# A helical minibinder against a fungal EthD domain

This site on an EthD domain-containing protein from Dothideomycetidae asks a binder to handle several kinds of chemistry at once. Hydrophobic side chains from strands and helices lie among lysines, acidic loop residues and backbone groups, so covering the greasy surface risks stripping water from polar atoms that then need new partners.

The target sequence is: MAGLTVLYHKGTTLDMDHYLKVHIPLVEKLWGPYGMESAKVYKMDDDAAFCAQATLTWGSLDQIKKALAAPATKEIQDDVKKFADKEPIFIFGETLVSTGQEGAKSKI

The starting minibinder, 93 residues long, is: GPESALERAIRAAAERYGISEEEAEDAAEEIMEEFDISEDEMDEVIEVLEEREEGAMYGAFYLMAIANYAISPSVSRFFMEQAVAGARRLLNQ

Co-folded model of the target and the binder:
Amino acid sequence: MAGLTVLYHKGTTLDMDHYLKVHIPLVEKLWGPYGMESAKVYKMDDDAAFCAQATLTWGSLDQIKKALAAPATKEIQDDVKKFADKEPIFIFGETLVSTGQEGAKSKI
Amino acid sequence: GPESALERAIRAAAERYGISEEEAEDAAEEIMEEFDISEDEMDEVIEVLEEREEGAMYGAFYLMAIANYAISPSVSRFFMEQAVAGARRLLNQ
């Protein structure tokens, strides 16, 4: 398992209605075939360096890399311009542990 | 005179991603040094991606490499590798 973290710098103006109701479904549609499993979007504290974050869970780090390099990603990035005045940055990594109700996919 | 492709990329990264031009310039210098990419090669990559319609798919990757460097050099490297690969593919058409 792996995660993609998407970060919007402090001061980015975000149309949250478009982000949540249009962009996230588009991301699920286009990256789901590449192994994207779930998305969470966070509103960050006002004094944080980032004002919003998305955490996307994937089957593997290789799947994230293949998705980011795929033609479908251009359509996703073009949609960002419709709701954000600054583009986000990405961080990805391998999952080392997943716990909790939905995070416990197998015996711990 | 006219601004180089690299100078345009630094300004674009700063403007589009909300980082300072100084941060973008420092990241670009570190990327070129770390990945052993000359300024001439970087200019060529950027120009190929800007000139070709097909380059739009890869055009954001060099900006993402600059924008992500301070947070994760390994993610930055991934994006830069995609930009170079895209440029080389287009040059071979």
């Amino acid at each position: 398992m792996a995660g993609l973290t998407v970060l919007y710098h402090k001061g980015t103006t975000l149309d949250m209605d478009h982000y949540l109701k249009v962009h996230i479904p588009l991301v699920e549609k286009l990256w789901g075939p590449y192994g994207m499993e779930s998305a969470k979007v966070y509103k960050m504290d006002d004094d944080a360096a980032f004002c919003a974050q998305a955490t996307l869970t994937w089957g593997s780090l290789d799947q994230i890399k293949k998705a980011l390099a795929a033609p479908a990603t251009k359509e996703i990035q073009d949609d960002v311009k419709k709701f954000a005045d600054k583009e986000p940055i990405f961080i990805f990594g391998e999952t080392l542990v997943s716990t909790g109700q939905e995070g416990a996919k197998s015996k711990i | 005179g006219p601004e180089s492709a690299l100078e345009r990329a630094i300004r674009a990264a700063a403007e589009r991603y909300g980082i300072s031009e100084e941060e973008a310039e420092d990241a670009a210098e570190e990327i070129m040094e770390e990945f052993d990419i000359s300024e001439d090669e970087m200019d060529e990559v950027i120009e190929v991606l800007e000139e070709r319609e097909e380059g739009a798919m890869y055009g954001a990757f060099y900006l993402m490499a600059i924008a992500n460097y301070a947070i994760s050099p390994s993610v930055s490297r991934f994006f830069m590798e995609q930009a170079v690969a895209g440029a080389r593919r287009l040059l071979n058409q």

Every structure and binding outcome here comes from prediction, and none has been measured. Each round modifies the baseline, the best design so far. Target residues are always labelled as such, and all others belong to the binder.

## Round 1: R16N and Y69F

The R16N/Y69F variant may well bind about as tightly as the baseline, by prediction. In helix 1, R16 makes a salt bridge and a backbone-to-backbone hydrogen bond with target E87, but lies near the like charge of target K81. Asparagine keeps only the backbone bond, so losing attraction and repulsion together may roughly cancel. Neither residue at position 69 makes steady contact. Elsewhere, Y17 loses its hydrogen bond to target E87, and M57 picks up target A70. The baseline stays.

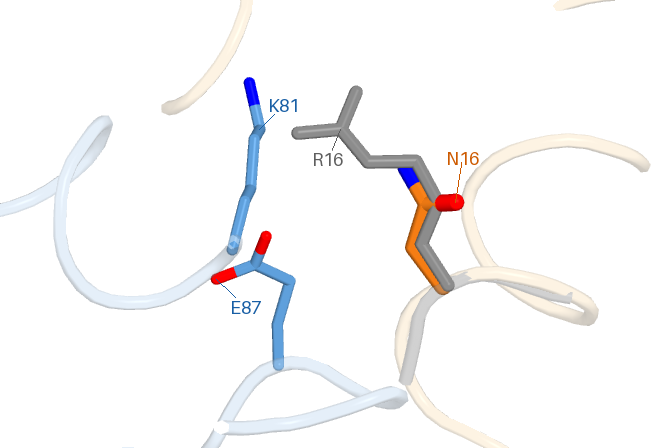
R16N beside target K81 and E87, with the old side chain gray, the new one orange and target residues blue. Throughout, dashed lines are the polar contacts of just the one model drawn; the text follows the consensus of the predictions, so the two can differ.

## Round 2: E15H and F61L

Variant E15H/F61L behaves as a severely compromised binder in the prediction and is dropped. In the baseline, E15 has a backbone hydrogen bond with target K86, and F61 in helix 4 rests on target A69. The variant cannot be placed reliably, so its contacts cannot tell us whether the lost charge or the lost ring matters.

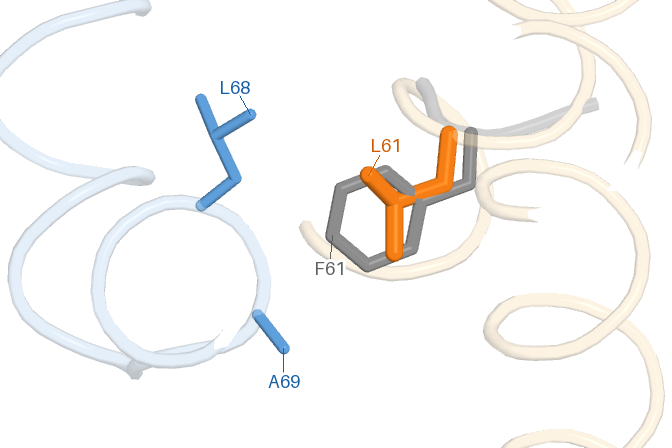
F61L beside target L68 and A69.

## Round 3: Y17Q and F78V

What Y17Q and F78V do to predicted binding is weaken it greatly. Y17 lies against target E87 and P88 and hydrogen-bonds to the glutamate, while F78 in helix 5 sits among target K65, L68 and F92. No dependable complex emerges. Removing both rings plausibly costs much buried surface, though their shares cannot be separated.

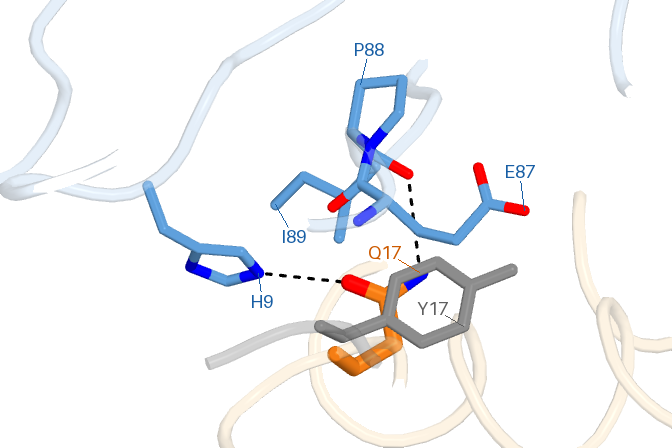
Y17Q with target H9, E87, P88 and I89.

## Round 4: Y17K and F79M

With Y17K and F79M in place, modelled binding falls. Lysine could in principle pair with target E87, but it lacks tyrosine's flat packing face. Methionine replaces a helix 5 ring that touches target L68 and F90. The new contacts are uncertain, and neither substitution is kept.

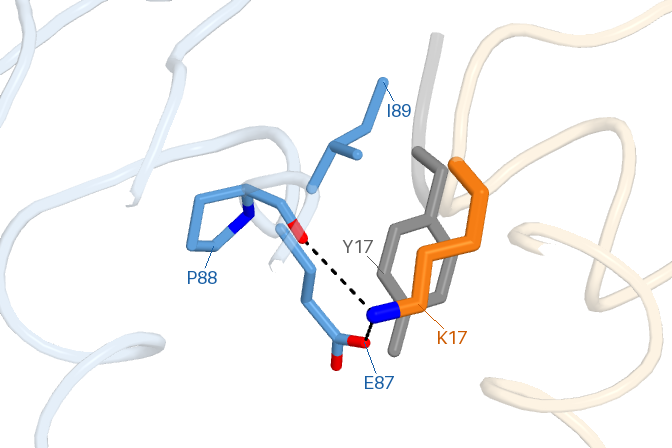
Y17K near target E87, P88 and I89.

## Round 5: R16Y and N68F

Relative to the baseline, R16Y/N68F is expected to bind far worse. N68 in helix 4 lies against target I89 and hydrogen-bonds to the backbone of target F90. Phenylalanine cannot supply that side-chain bond, and tyrosine cannot replace the R16 salt bridge. Either loss could explain why the variant finds no convincing position on the target.

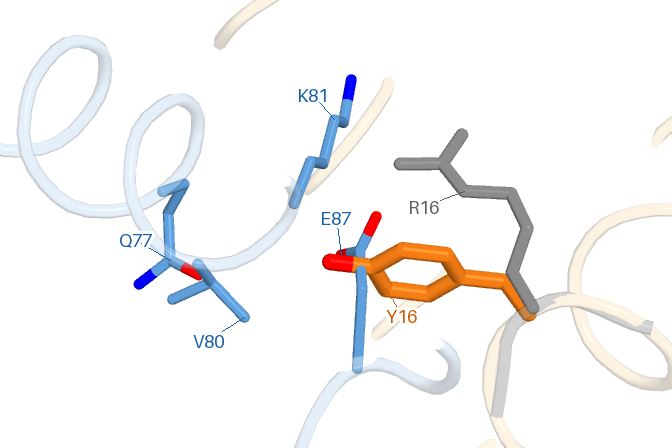
R16Y, laid onto the earlier design's pose, with target Q77, V80, K81 and E87.

## Round 6: F78M and Q82R

Applied to this binder, F78M and Q82R are predicted to be highly detrimental. A flexible chain replaces the ring against target K65, L68 and F92. A turn along helix 5, Q82 only grazes target A69, and arginine adds positive charge toward a lysine-bearing target helix. Either could hurt, but the binding geometry is unresolved. The starting design remains the baseline.

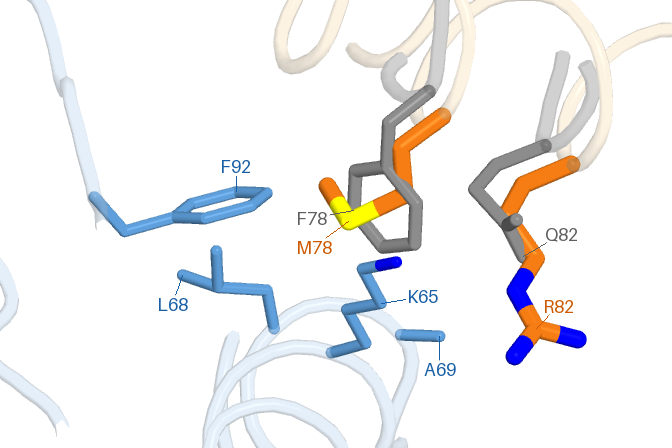
F78M and Q82R with target K65, L68, A69 and F92.

## Round 7: I71Y and F79M

The I71Y/F79M variant may well bind more tightly than the baseline, as modelled. I71 in helix 4 touches target I89 and I91. Tyrosine keeps the former, gives up the latter and reaches target H9 and F50, ring-bearing neighbours that suit an aromatic side chain. M79 holds target L68 but here lacks the old contact with target F90. Tyrosine's reach is a tempting explanation, although the pair does not isolate it. Both substitutions enter the baseline.

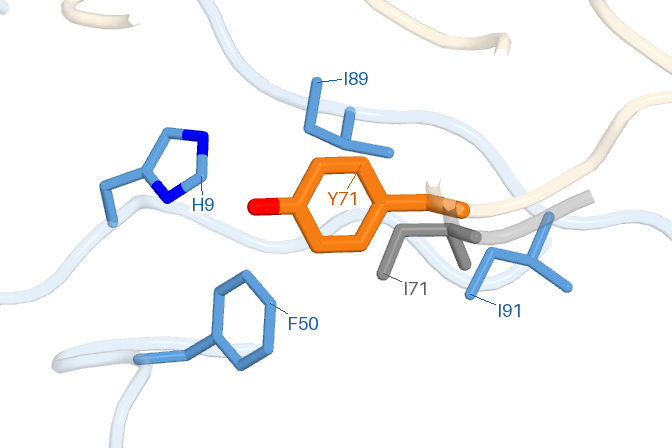
I71Y among target H9, F50, I89 and I91.

## Round 8: M57D and A67E

Variant M57D/A67E is computed to be a much poorer binder and is set aside. Both positions are in helix 4, where M57 leans on target P71 and A67 just brushes target I89. Carboxylates are costly to desolvate against such nonpolar partners, which may account for the result, though there is no trustworthy pose to check.

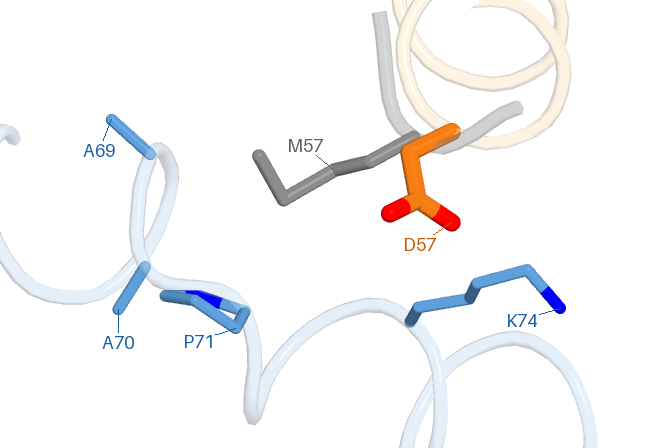
M57D, laid onto the earlier design's pose, with target A69, A70, P71 and K74.

## Round 9: Y71F and F78Y

The predicted effect of Y71F and F78Y is to weaken binding sharply. One hydroxyl disappears from the ring beside target H9, F50 and I89, and another appears on the ring against target K65, L68 and F92. The complex becomes ill-defined, suggesting that at least one site distinguishes these similar side chains. The baseline is unchanged.

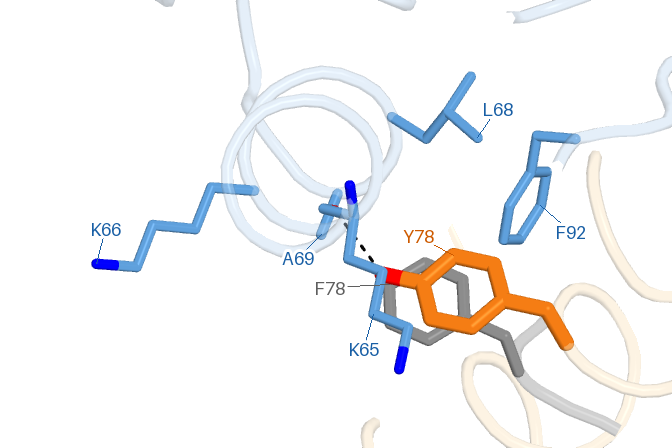
F78Y with target K65, K66, L68, A69 and F92.

## Round 10: M64S

With M64S in place, predicted binding rises. M64 in helix 4 contacts target F90, whereas serine has no persistent partner. Meanwhile M57 gains target A70, and F61 loses its packing against target L68. The gain belongs to this single substitution, but the contacts do not readily explain it. Perhaps a smaller side chain lets the helix settle more comfortably. S64 is carried forward.

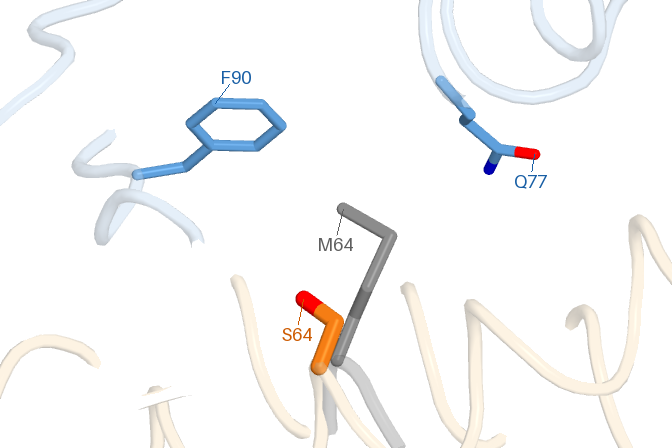
M64S near target Q77 and F90.

## Round 11: A60L and Y71F

Relative to the baseline, A60L/Y71F probably binds worse, according to the prediction. Leucine turns a glancing contact with target Q77 into real packing, but M57 loses target A70 and K74, so the added bulk may displace its neighbour. F71 keeps tyrosine's partners, target H9, F50 and I89, although a cost from the missing hydroxyl cannot be excluded. Neither is retained.

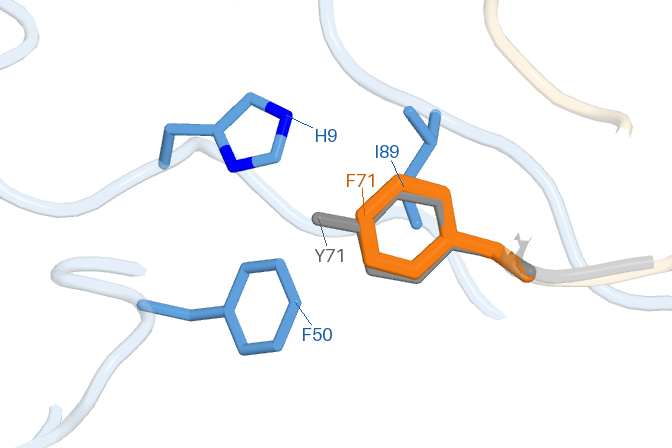
Y71F against target H9, F50 and I89.

## Round 12: R16K and F78L

Together, R16K and F78L are predicted to be very damaging to binding. Lysine preserves the charge facing target E87 but lacks arginine's forked hydrogen-bonding group. Leucine stays hydrophobic but offers target K65, L68 and F92 less surface. With no reliable placement, we can infer only that keeping charge and hydrophobicity is insufficient for this pair.

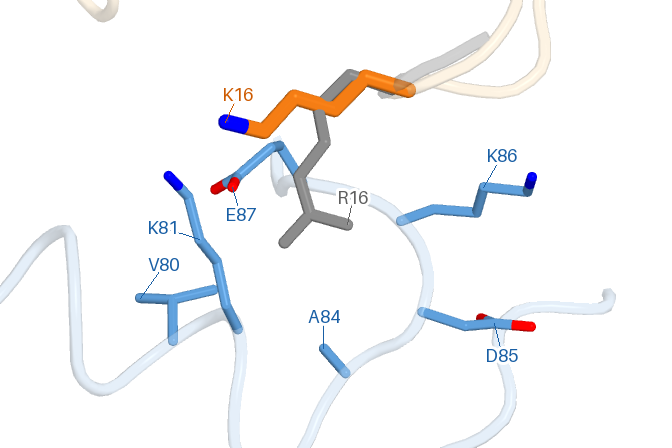
R16K, laid onto the earlier design's pose, with target V80, K81, A84, D85, K86 and E87.

## Round 13: F61M and A67G

The F61M/A67G variant may well bind more tightly than the baseline, as computed. Position 61 skims target L68, A69 and Q77 both before and after, and position 67 likewise skims target I89. Elsewhere, Y17 loses its packing on target P88. These contacts do not explain the improvement, though less bulk on helix 4 may ease the fit. Both substitutions join the baseline.

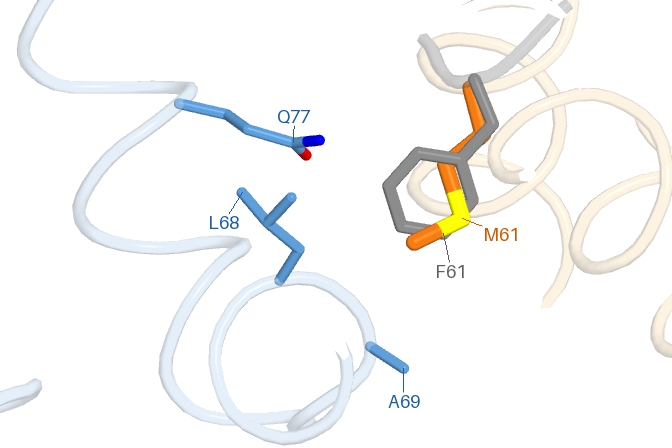
F61M near target L68, A69 and Q77.

## Round 14: G67Y

Variant G67Y behaves as a far weaker binder in the prediction. Where glycine hardly reaches target I89, tyrosine packs against it and hydrogen-bonds to target H9. However, Y71 loses target F50. The new ring seems to crowd a patch that Y71 already occupies, so added contacts need not mean a better fit. G67 stays.

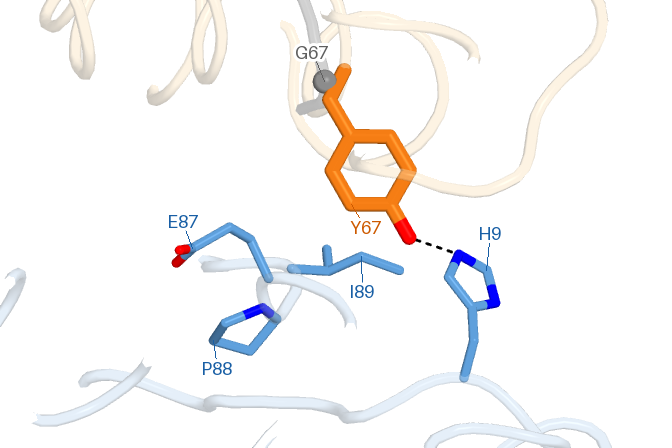
G67Y with target H9, E87, P88 and I89.

## Round 15: Y17L and V84L

What Y17L and V84L do to modelled binding is reduce it steeply. L17 still lies against target E87, and position 84 in helix 5 has no steady target partner in either form. The contacts leave the loss unexplained. The missing ring or altered packing within the binder could be responsible, and both substitutions are discarded.

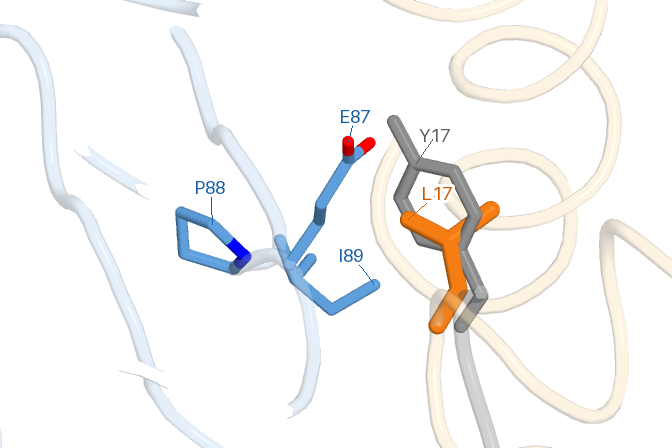
Y17L beside target E87, P88 and I89.

## Round 16: R16L and F78Y

With R16L and F78Y in place, expected binding falls a long way. L16 keeps the backbone bond to target E87 but loses the salt bridge and packing. Y78 still touches target K65 and hydrogen-bonds to its backbone, yet leaves target L68 and F92, as though satisfying the hydroxyl draws the ring away. M61 gains target A69, but M57, V75 and M79 lose target K74, I91 and F90, respectively. Either substitution could contribute, and neither is kept.

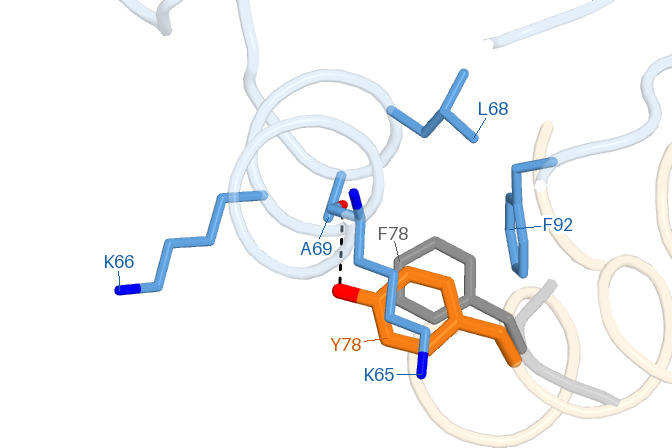
F78Y among target K65, K66, L68, A69 and F92.

## The resulting design and what the target wants

The best design comes from round 13. It carries F61M, M64S, A67G, I71Y and F79M, has a confidently modelled interface, and is predicted to bind far better than the start.

Its sequence is: GPESALERAIRAAAERYGISEEEAEDAAEEIMEEFDISEDEMDEVIEVLEEREEGAMYGAMYLSAIGNYAYSPSVSRFMMEQAVAGARRLLNQ

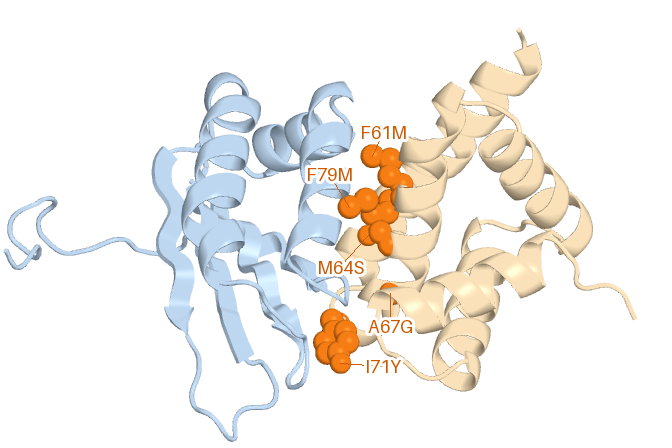
The final complex, with the target pale blue, the binder pale orange and side chains that differ from the start as orange spheres.

The predictions favor a hydrophobic face with well-placed polar anchors. In helix 5, F78 covers target K65, L68 and F92, V75 meets target F90, I91 and F92, and M79 touches target L68 and F90. Loop residue S72 rests on target I91. In helix 4, Y71 reaches target H9, F50 and I89, M57 spans target A69, A70, T73 and K74, and N68 bonds to the backbone of target F90. From helix 1, R16 and Y17 hold target E87, although the salt bridge appears dispensable in the asparagine variant.

They also favor keeping phenylalanine at 78 and tyrosine at 17 and 71, with the caveat that every replacement of these comes with a second substitution. Along helix 4 they prefer small residues at 64 and 67, and accept methionine at 61. Avoid a large ring at 67 and, on the less direct evidence of paired substitutions, extra bulk at 60, acids at 57 and 67, and loss of the hydrogen-bonding side chain at 68.